# Minibinder contacts on a Micromonospora SCP-2 protein

A threonine near the end of a helix marked this site, with exposed leucines on one side and a short strand on the other. The target was an SCP-2 sterol transfer family protein from Micromonospora, possibly a single domain, and the binder was a 94-residue minibinder. All structures were modelled, and every statement about binding is a prediction from those models rather than a measurement.

Target sequence: MTATSAFFDRLTVAGQDPRFSKVCGSVRFDIRDGDHLDQWLLDIDHGRMRVTRSGAPATTVIMVSARVADAMARGEVNGLAAITRGEILVDGDLGLALRIGRLFPREPEPPEHGGRDDGRDAARNDGPDGGG

Starting binder: DKVSKNGNFIIVEVDEDDTVEEVLEKVKALGVPVDEKELAKMVEEIRKAMEEARKKDPNADFEEEFVDEKNGLTVVGKYENGEIKMYVFVRIKQ

Folding the sequences together gives this model.
Amino acid sequence: MTATSAFFDRLTVAGQDPRFSKVCGSVRFDIRDGDHLDQWLLDIDHGRMRVTRSGAPATTVIMVSARVADAMARGEVNGLAAITRGEILVDGDLGLALRIGRLFPREPEPPEHGGRDDGRDAARNDGPDGGG
Amino acid sequence: DKVSKNGNFIIVEVDEDDTVEEVLEKVKALGVPVDEKELAKMVEEIRKAMEEARKKDPNADFEEEFVDEKNGLTVVGKYENGEIKMYVFVRIKQ
């Protein structure tokens, strides 16, 4: 399981995020690894999160390599920084794209209040820290 | 670089110490139509939000954005690892 797929699985399991309670829209992630294209469609409806494997049109399309997507899912690359460097291309609603960044981990060492992996197996990756 | 491009957006990085007027001048230099009154308001709002966030927790990273989708204008303020970064995104359109 890649860090990217684990990230989307965590969104599916959570089912919603109250930080997005006033957000409606869709974001499609076009993740490229060589000749392979993975497409993940995130639908947000007043905070409810639904993820599907779909190439359907979306309000925002985010184009990124698999390597960068995995680094973002691990909290190693910040989404805004990646956009400014051209590692991520955004087509459509930029505001929605920036808000989606908050779903990704922001920092590898958060303030000390629960500083371990929450008991997850290494193959499932760490839990969310509130993305940037 | 203080100016870059991402698809249909021009990204202007502005200095922490720029006045609102200096930010307006940098964005106006792009040569695209910009609602100056709205941009000035957004810059003031993002700076206020950033100062309030730093007062609550000066060690926490944060990222705030104000969006005017109608005018293709977004202002972002970010505080990370002791650095303040501010950006103006302008849609140059299709």

A script made each variant from the best design so far, against which it was then compared. Substitutions were carried forward only where stated.

## The sheet face and its edge

The variant with serine 4 to proline and phenylalanine 62 to methionine showed greatly reduced predicted binding. No reliable pose emerged. Binder Ser4 had only grazed target Thr84, and binder Phe62 had made no steady contact. Proline lacks a backbone NH and may have disturbed the binder's first strand.

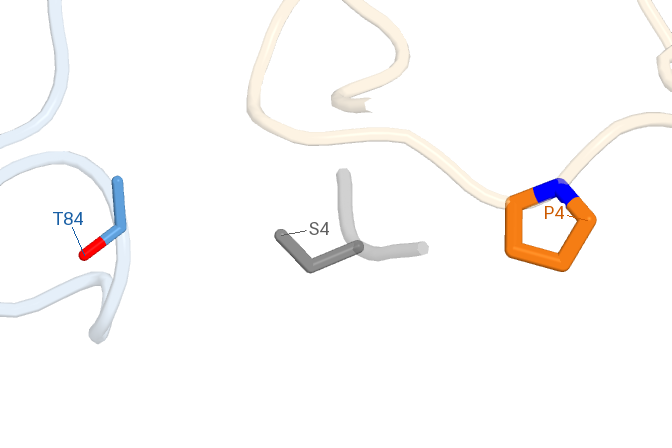
Serine 4 to proline near target Thr84, laid onto the earlier pose, with the old side chain gray, the new one orange and target residues blue. Each close-up shows one of several predicted models, with close polar atoms joined by dashes; some don't hold up in repeat predictions, and the text doesn't count them.

Glutamate 65 to tyrosine with lysine 78 to tyrosine was predicted to stabilize the complex, and both were carried forward. Binder Tyr65 still lay against target Leu98, without the former salt bridges to Arg99 and Arg102. Binder Lys78 had touched target Leu80 and hydrogen-bonded to Asn78. Its replacement covered target Leu80, Ala81 and Thr84 and hydrogen-bonded to the threonine. A ring with a polar tip plausibly suited this mostly nonpolar patch. As the pose shifted, binder Glu80 also gained a salt bridge to target Arg85.

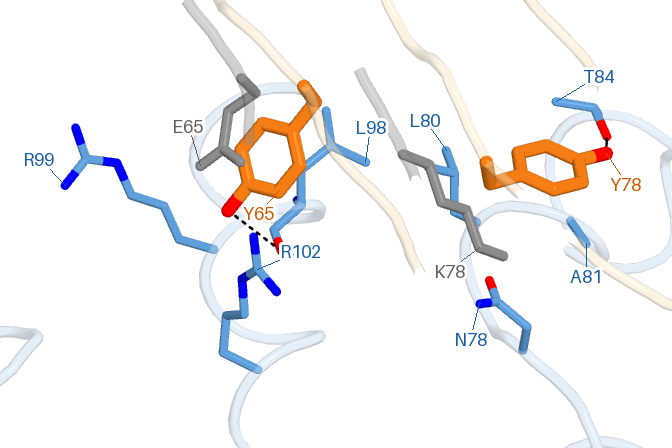
Glutamate 65 to tyrosine and lysine 78 to tyrosine, with target Asn78, Leu80, Ala81, Thr84, Leu98, Arg99 and Arg102.

## The loops opposite target Val90 to Asp93

When the binder took on glycine 7 to proline and glutamate 69 to aspartate, predicted binding fell. Binder Asp69 no longer sat near the like charge of target Asp93. However, binder Asn6 lost its hydrogen bonds to the backbone of target Ile83 and Ile88, perhaps because proline constrained the adjoining loop.

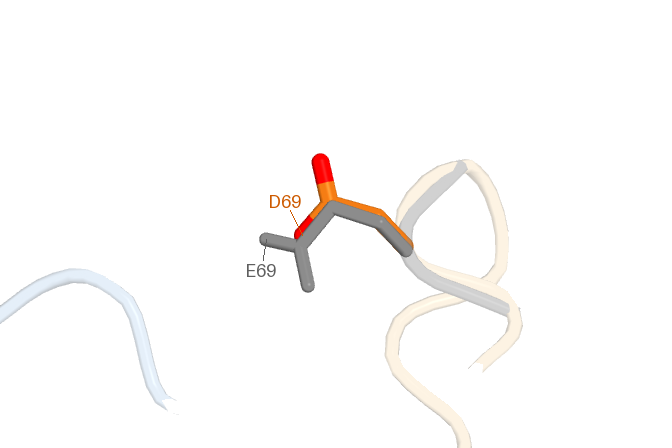
Glutamate 69 to aspartate, with the old binder laid onto the new pose and no target residue close enough to draw.

Asparagine 8 to glutamine with glutamate 69 to arginine was expected to lower affinity. The longer binder Gln8 bonded to target Asp91 instead of the Gly92 backbone, and binder Arg69 found no steady partner. The pose shift cost binder Tyr65 its contact with target Leu98 and brought binder Asp68 near target Asp93, recreating a charge conflict.

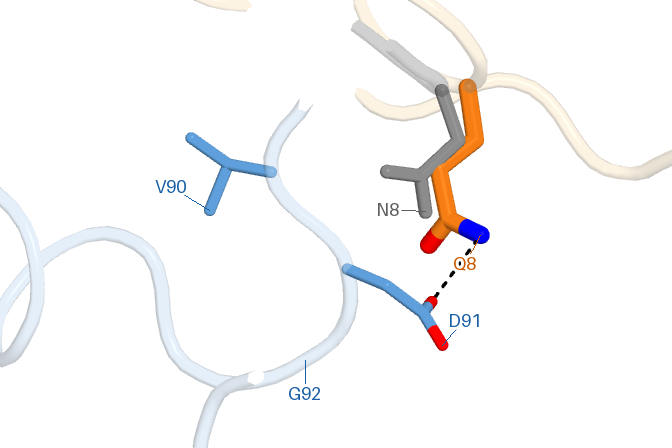
Asparagine 8 to glutamine beside target Val90, Asp91 and Gly92, with the old binder laid onto the new pose.

## The leucine patch and the target's backbone

Against the best design so far, tyrosine 65 to leucine, threonine 74 to aspartate, valine 76 to isoleucine and glutamate 80 to methionine lowered predicted affinity sharply. The complex could not be modelled with confidence. Binder Thr74 had rested on target Leu94, an unfavorable neighbor for a carboxylate, and methionine could not keep the salt bridge to target Arg85. Either might have contributed.

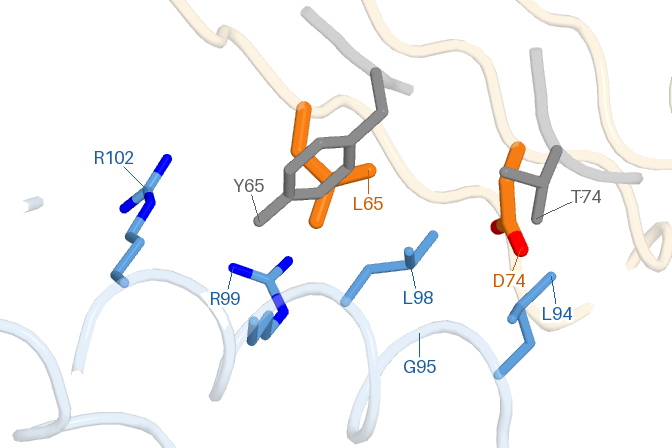
Tyrosine 65 to leucine and threonine 74 to aspartate, with target Leu94, Gly95, Leu98, Arg99 and Arg102.

The variant with asparagine 6 to phenylalanine and asparagine 8 to tyrosine showed far weaker predicted binding. It gave no dependable pose. Binder Asn6 had hydrogen-bonded to the backbone of target Ile83, Ile88 and Val90, and binder Asn8 to that of Gly92. Bulky rings probably could not reproduce this close polar fit.

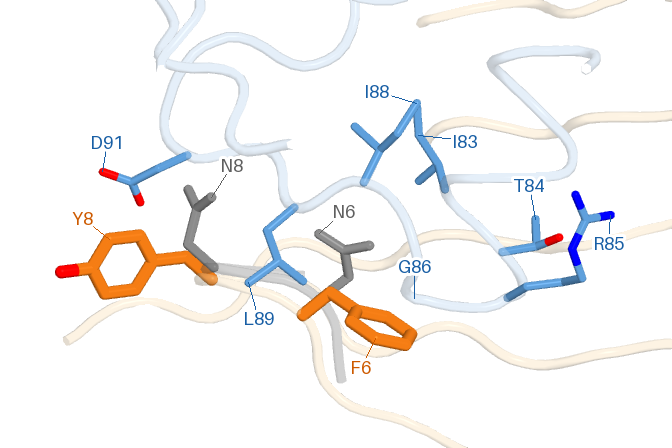
Asparagine 6 to phenylalanine and asparagine 8 to tyrosine, laid onto the earlier pose near target Ile83, Ile88, Leu89 and Asp91.

Phenylalanine 9 to tyrosine with glutamate 63 to methionine destabilized the modelled complex. Binder Tyr9 stayed on target Leu94 and added hydrogen bonds to the Gly92 and Leu94 backbone. Binder Met63 touched target Leu80 but gave up glutamate's hydrogen bond to Asn78 and salt bridge to Arg106, which may have outweighed that gain.

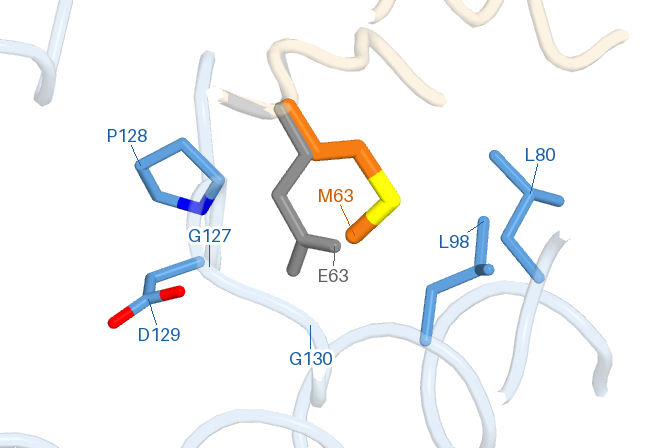
Glutamate 63 to methionine near target Leu80 and Leu98, with the old binder laid onto the new pose.

With asparagine 6 to arginine, glutamate 64 to serine, tyrosine 65 to asparagine and glutamate 80 to glutamine, the result was a large loss of predicted binding. Binder Arg6 reached the backbone of target Thr84 but made none of asparagine's bonds, probably being too long. Binder Gln80 lost the salt bridge to target Arg85, while binder Asn65 still touched target Leu98.

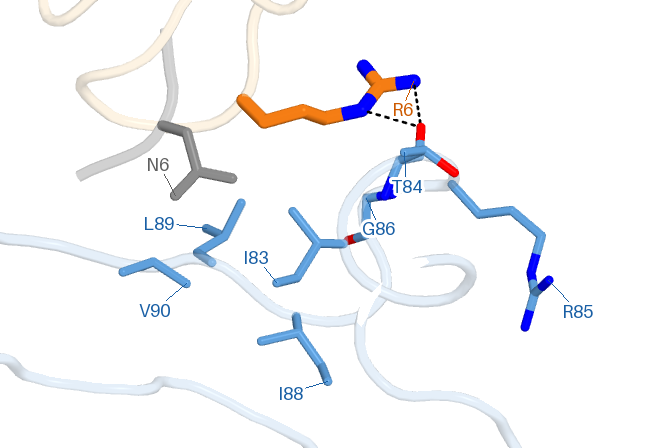
Asparagine 6 to arginine, with target Ile83, Thr84, Gly86, Ile88 and Val90.

Asparagine 6 to aspartate with phenylalanine 89 to glutamine was expected to lower affinity greatly. No convincing pose was found. Aspartate matches asparagine in size but cannot donate hydrogen bonds to backbone carbonyls. Binder Phe89 had covered target Ile83, Thr84 and Leu94, a surface likely to suit glutamine less well. The two effects could not be separated.

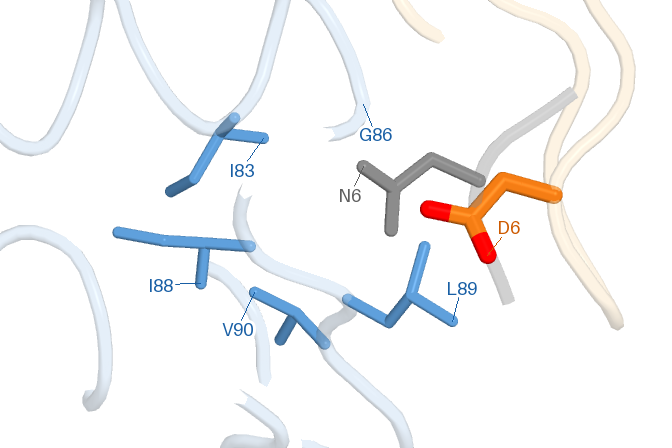
Asparagine 6 to aspartate, laid onto the earlier pose beside target Ile83, Gly86, Ile88, Leu89 and Val90.

## Around target Thr84 and Gly92

Relative to the best design so far, tyrosine 65 to tryptophan, glutamate 69 to serine, tyrosine 78 to arginine and tyrosine 87 to leucine cut predicted affinity steeply. Binder Trp65 spread from target Leu98 onto Arg99 and Arg102. Binder Arg78, however, reverted to the contacts lysine had made, and binder residues 78, 87 and 89 all left target Thr84. Uncovering that threonine was a plausible cause.

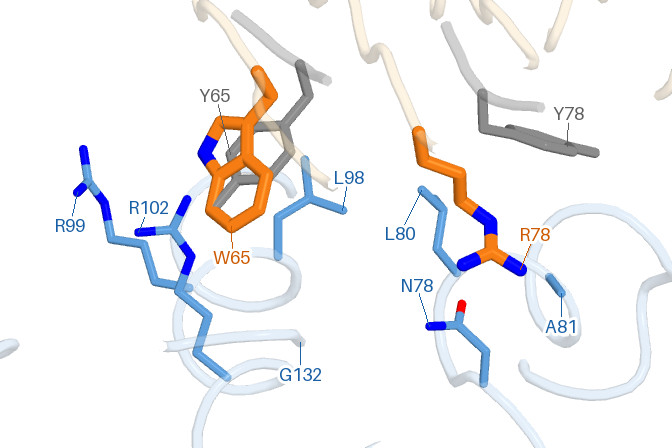
Tyrosine 65 to tryptophan and tyrosine 78 to arginine, with target Asn78, Leu80, Ala81, Leu98, Arg99 and Arg102.

The variant with asparagine 8 to serine, phenylalanine 9 to tryptophan, glutamate 64 to phenylalanine and threonine 74 to valine showed improved predicted binding. All four were carried forward. Binder Ser8 kept the bond to target Gly92, and its backbone now bonded to target Val90 and Asp91, perhaps because a smaller side chain let the loop approach. Binder Trp9 remained on target Leu94 and added a hydrogen bond to the Gly92 backbone, as an indole NH can. Binder Val74 gave target Leu94 a fully nonpolar partner, while binder Phe64 only brushed target Asn125. No single substitution could be credited.

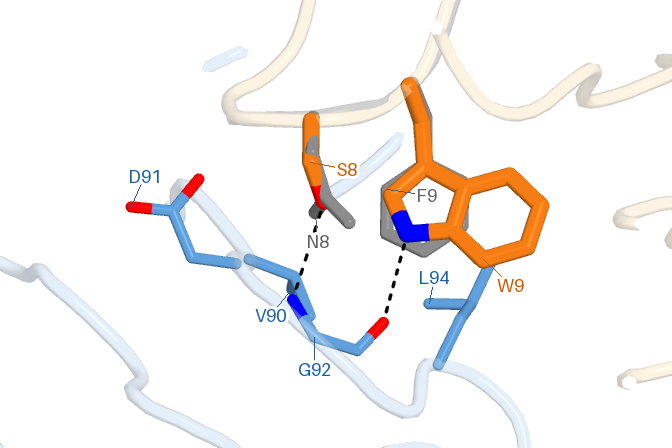
Asparagine 8 to serine and phenylalanine 9 to tryptophan beside target Val90, Asp91, Gly92 and Leu94, with the old binder laid onto the new pose.

Isoleucine 11 to glutamine with glutamate 52 to lysine stabilized the modelled complex, and the pair was kept. Binder Ile11 had scarcely reached target Ile83 and Thr84, whereas Gln11 lay against Thr84 and hydrogen-bonded to its backbone. An amide suits the exposed carbonyls near a helix end. Binder residue 52 had no steady contact in either form, though an indirect effect remained possible.

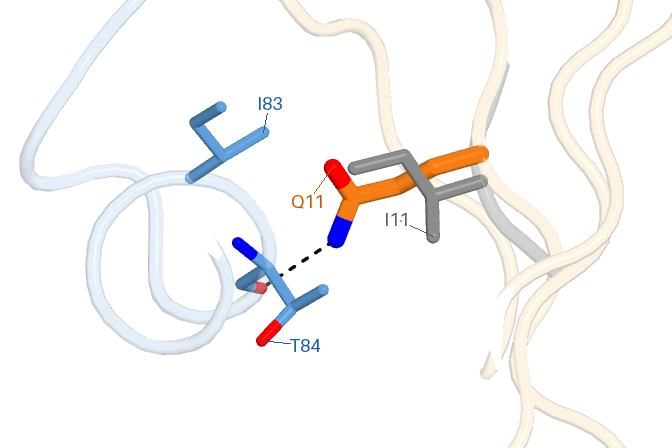
Isoleucine 11 to glutamine, with target Ile83 and Thr84.

## The rim near target Asn78 and Thr84

When the binder received glycine 7 to valine, aspartate 61 to tyrosine, glutamate 63 to histidine and phenylalanine 64 to asparagine, predicted binding dropped heavily. Binder Tyr61 took over the hydrogen bond to target Asn78 from residue 63. Binder Asn64 lost the contacts that phenylalanine had by then formed with target Gly119 and Ala122. Binder Val7 pressed on target Val90 and Asp91, and may have displaced the neighboring Ser8, whose backbone bonds to them disappeared.

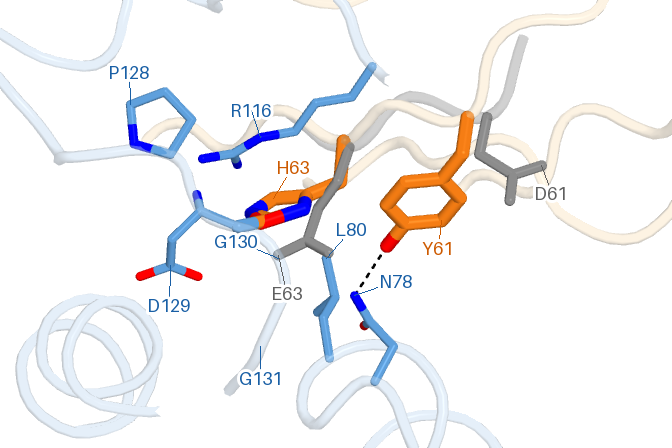
Glutamate 63 to histidine and aspartate 61 to tyrosine, with target Asn78, Leu80 and Arg116.

Glutamate 63 to leucine with tyrosine 87 to lysine was expected to lower affinity substantially. Binder Leu63 lay on target Leu80 and Ala81 but could not hydrogen-bond to Asn78. Binder Lys87 gained a bond to the backbone of target Thr84. Meanwhile binder Tyr78 lost its hold on target Leu80 and Ala81 and its bond to Thr84, so the new contacts seemed to displace better ones.

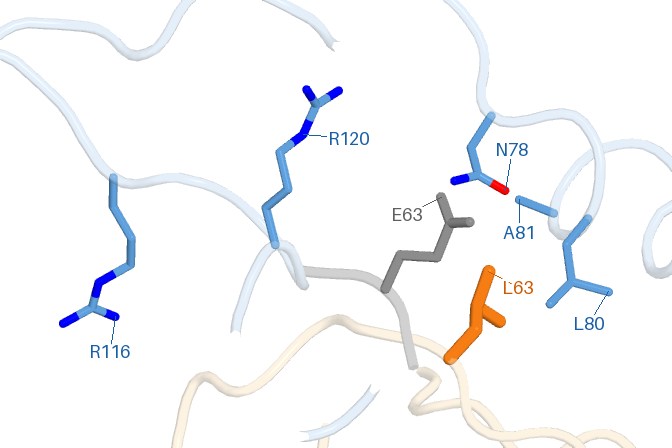
Glutamate 63 to leucine, with target Asn78, Leu80, Ala81, Arg116 and Arg120.

Compared with the best design so far, glutamine 11 to tyrosine and aspartate 61 to glutamate lowered predicted affinity. Binder Tyr11 made the same kinds of contact with target Thr84 as glutamine, and binder Glu61 merely skimmed target Pro111 and Arg116. The pose shifted, but the contacts did not explain the decline.

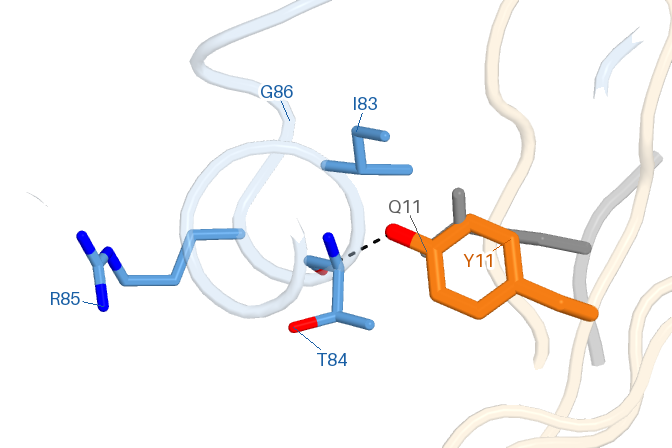
Glutamine 11 to tyrosine, with target Ile83, Thr84, Arg85 and Gly86.

## The third strand and the tyrosines

The variant with phenylalanine 66 to methionine and glutamate 69 to lysine showed essentially unchanged predicted binding and was not kept. Binder Lys69 turned the charge conflict with target Asp93 into a salt bridge, while binder Met66 lost phenylalanine's contact with target Asn125. These changes may have cancelled, or both may have mattered little.

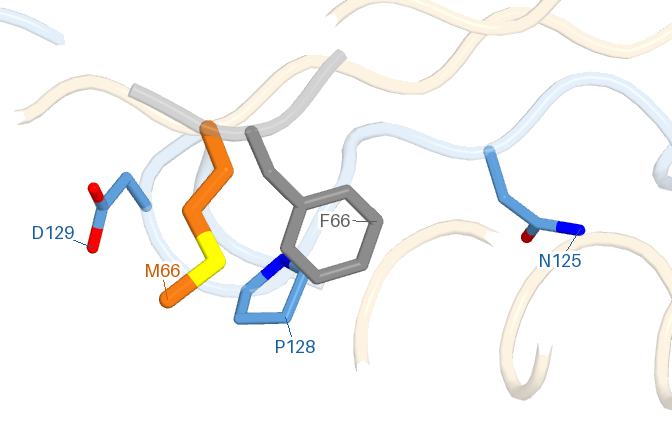
Phenylalanine 66 to methionine, with target Asn125, Pro128 and Asp129.

Glutamate 63 to asparagine, tyrosine 65 to proline, phenylalanine 66 to leucine and tyrosine 87 to histidine left the modelled complex about as stable as before. They were not carried forward. Binder Asn63 preserved the bond to target Asn78, and binder His87 stayed on target Thr84. Binder Pro65 and Leu66 made little or no contact, suggesting that the rings they replaced were dispensable here.

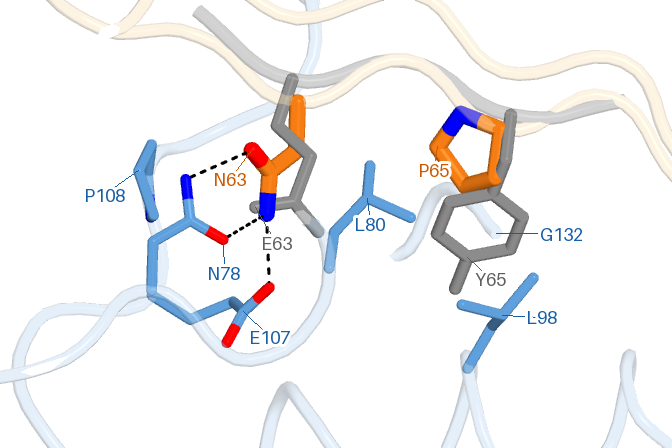
Glutamate 63 to asparagine and tyrosine 65 to proline near target Asn78, Leu80 and Leu98, with the old binder laid onto the new pose.

Giving the binder serine 8 to tyrosine and tyrosine 78 to phenylalanine resulted in a major loss of predicted binding. Binder Tyr8 lost the bonds to target Val90 and Gly92. Binder Phe78 covered the same patch as tyrosine but had no hydroxyl for target Thr84. Either loss of hydrogen bonding could have been responsible.

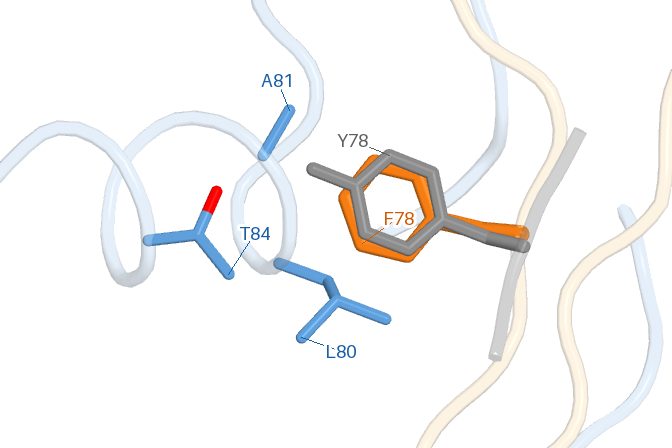
Tyrosine 78 to phenylalanine, with target Leu80, Ala81 and Thr84.

Phenylalanine 64 to tyrosine with tyrosine 87 to glutamate was expected to lower affinity. Binder Tyr64 left target Gly119 and Ala122 and only grazed Leu80. Binder Glu87 still touched target Thr84, but a carboxylate probably covered it less favorably than a ring.

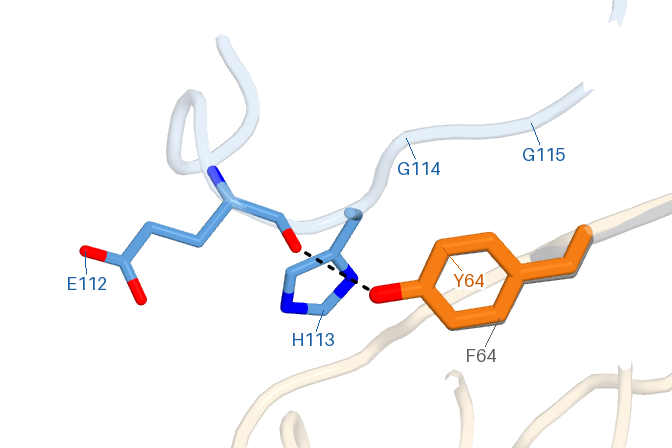
Phenylalanine 64 to tyrosine near target Glu112, His113, Gly114 and Gly115, with the old binder laid onto the new pose.

## What the site favored

The best design overall was the variant that added isoleucine 11 to glutamine and glutamate 52 to lysine. It also carried Ser8, Trp9, Phe64, Tyr65, Val74 and Tyr78. Its interface was modelled confidently, and its predicted binding was far better than that of the start.

Final binder: DKVSKNGSWIQVEVDEDDTVEEVLEKVKALGVPVDEKELAKMVEEIRKAMEKARKKDPNADFEFYFVDEKNGLVVVGYYENGEIKMYVFVRIKQ

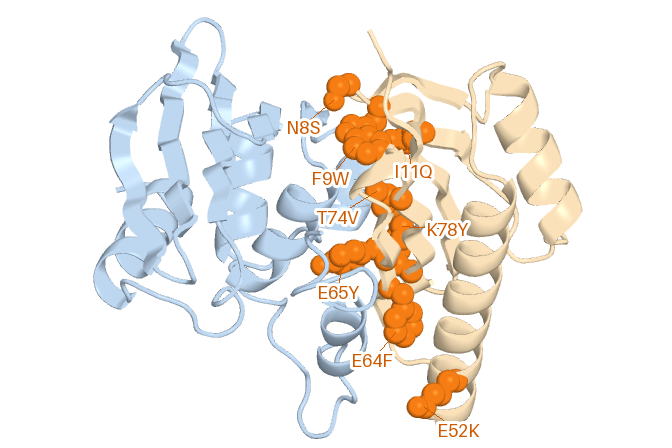
The final complex, with the target pale blue, the binder pale orange and side chains that differ from the start as orange spheres.

Because substitutions always came in groups, preferences at single positions remained inferences. The predictions favored hydrogen bonds to the target's backbone, supplied by binder Asn6, a small polar residue at 8, Trp9 and Gln11. They also favored nonpolar cover for the target's leucines, with binder Trp9, Val74 and Phe89 on Leu94, and binder Val76 and Tyr78 on Leu80. Target Thr84 was best served by a hydrogen bond from binder Tyr78 and by rings at 87 and 89.

At the rim, the predictions favored glutamate or asparagine at binder position 63 for target Asn78, binder Glu80 for target Arg85, and binder Phe64 for target Gly119 and Ala122. Binder positions 65 and 66 appeared more tolerant, and reversing the charge at 69 brought no evident gain. The predictions argued against replacing binder Asn6 or Gly7, adding bulk at 8, making 63 nonpolar, or putting charge at 74, 78 or 87.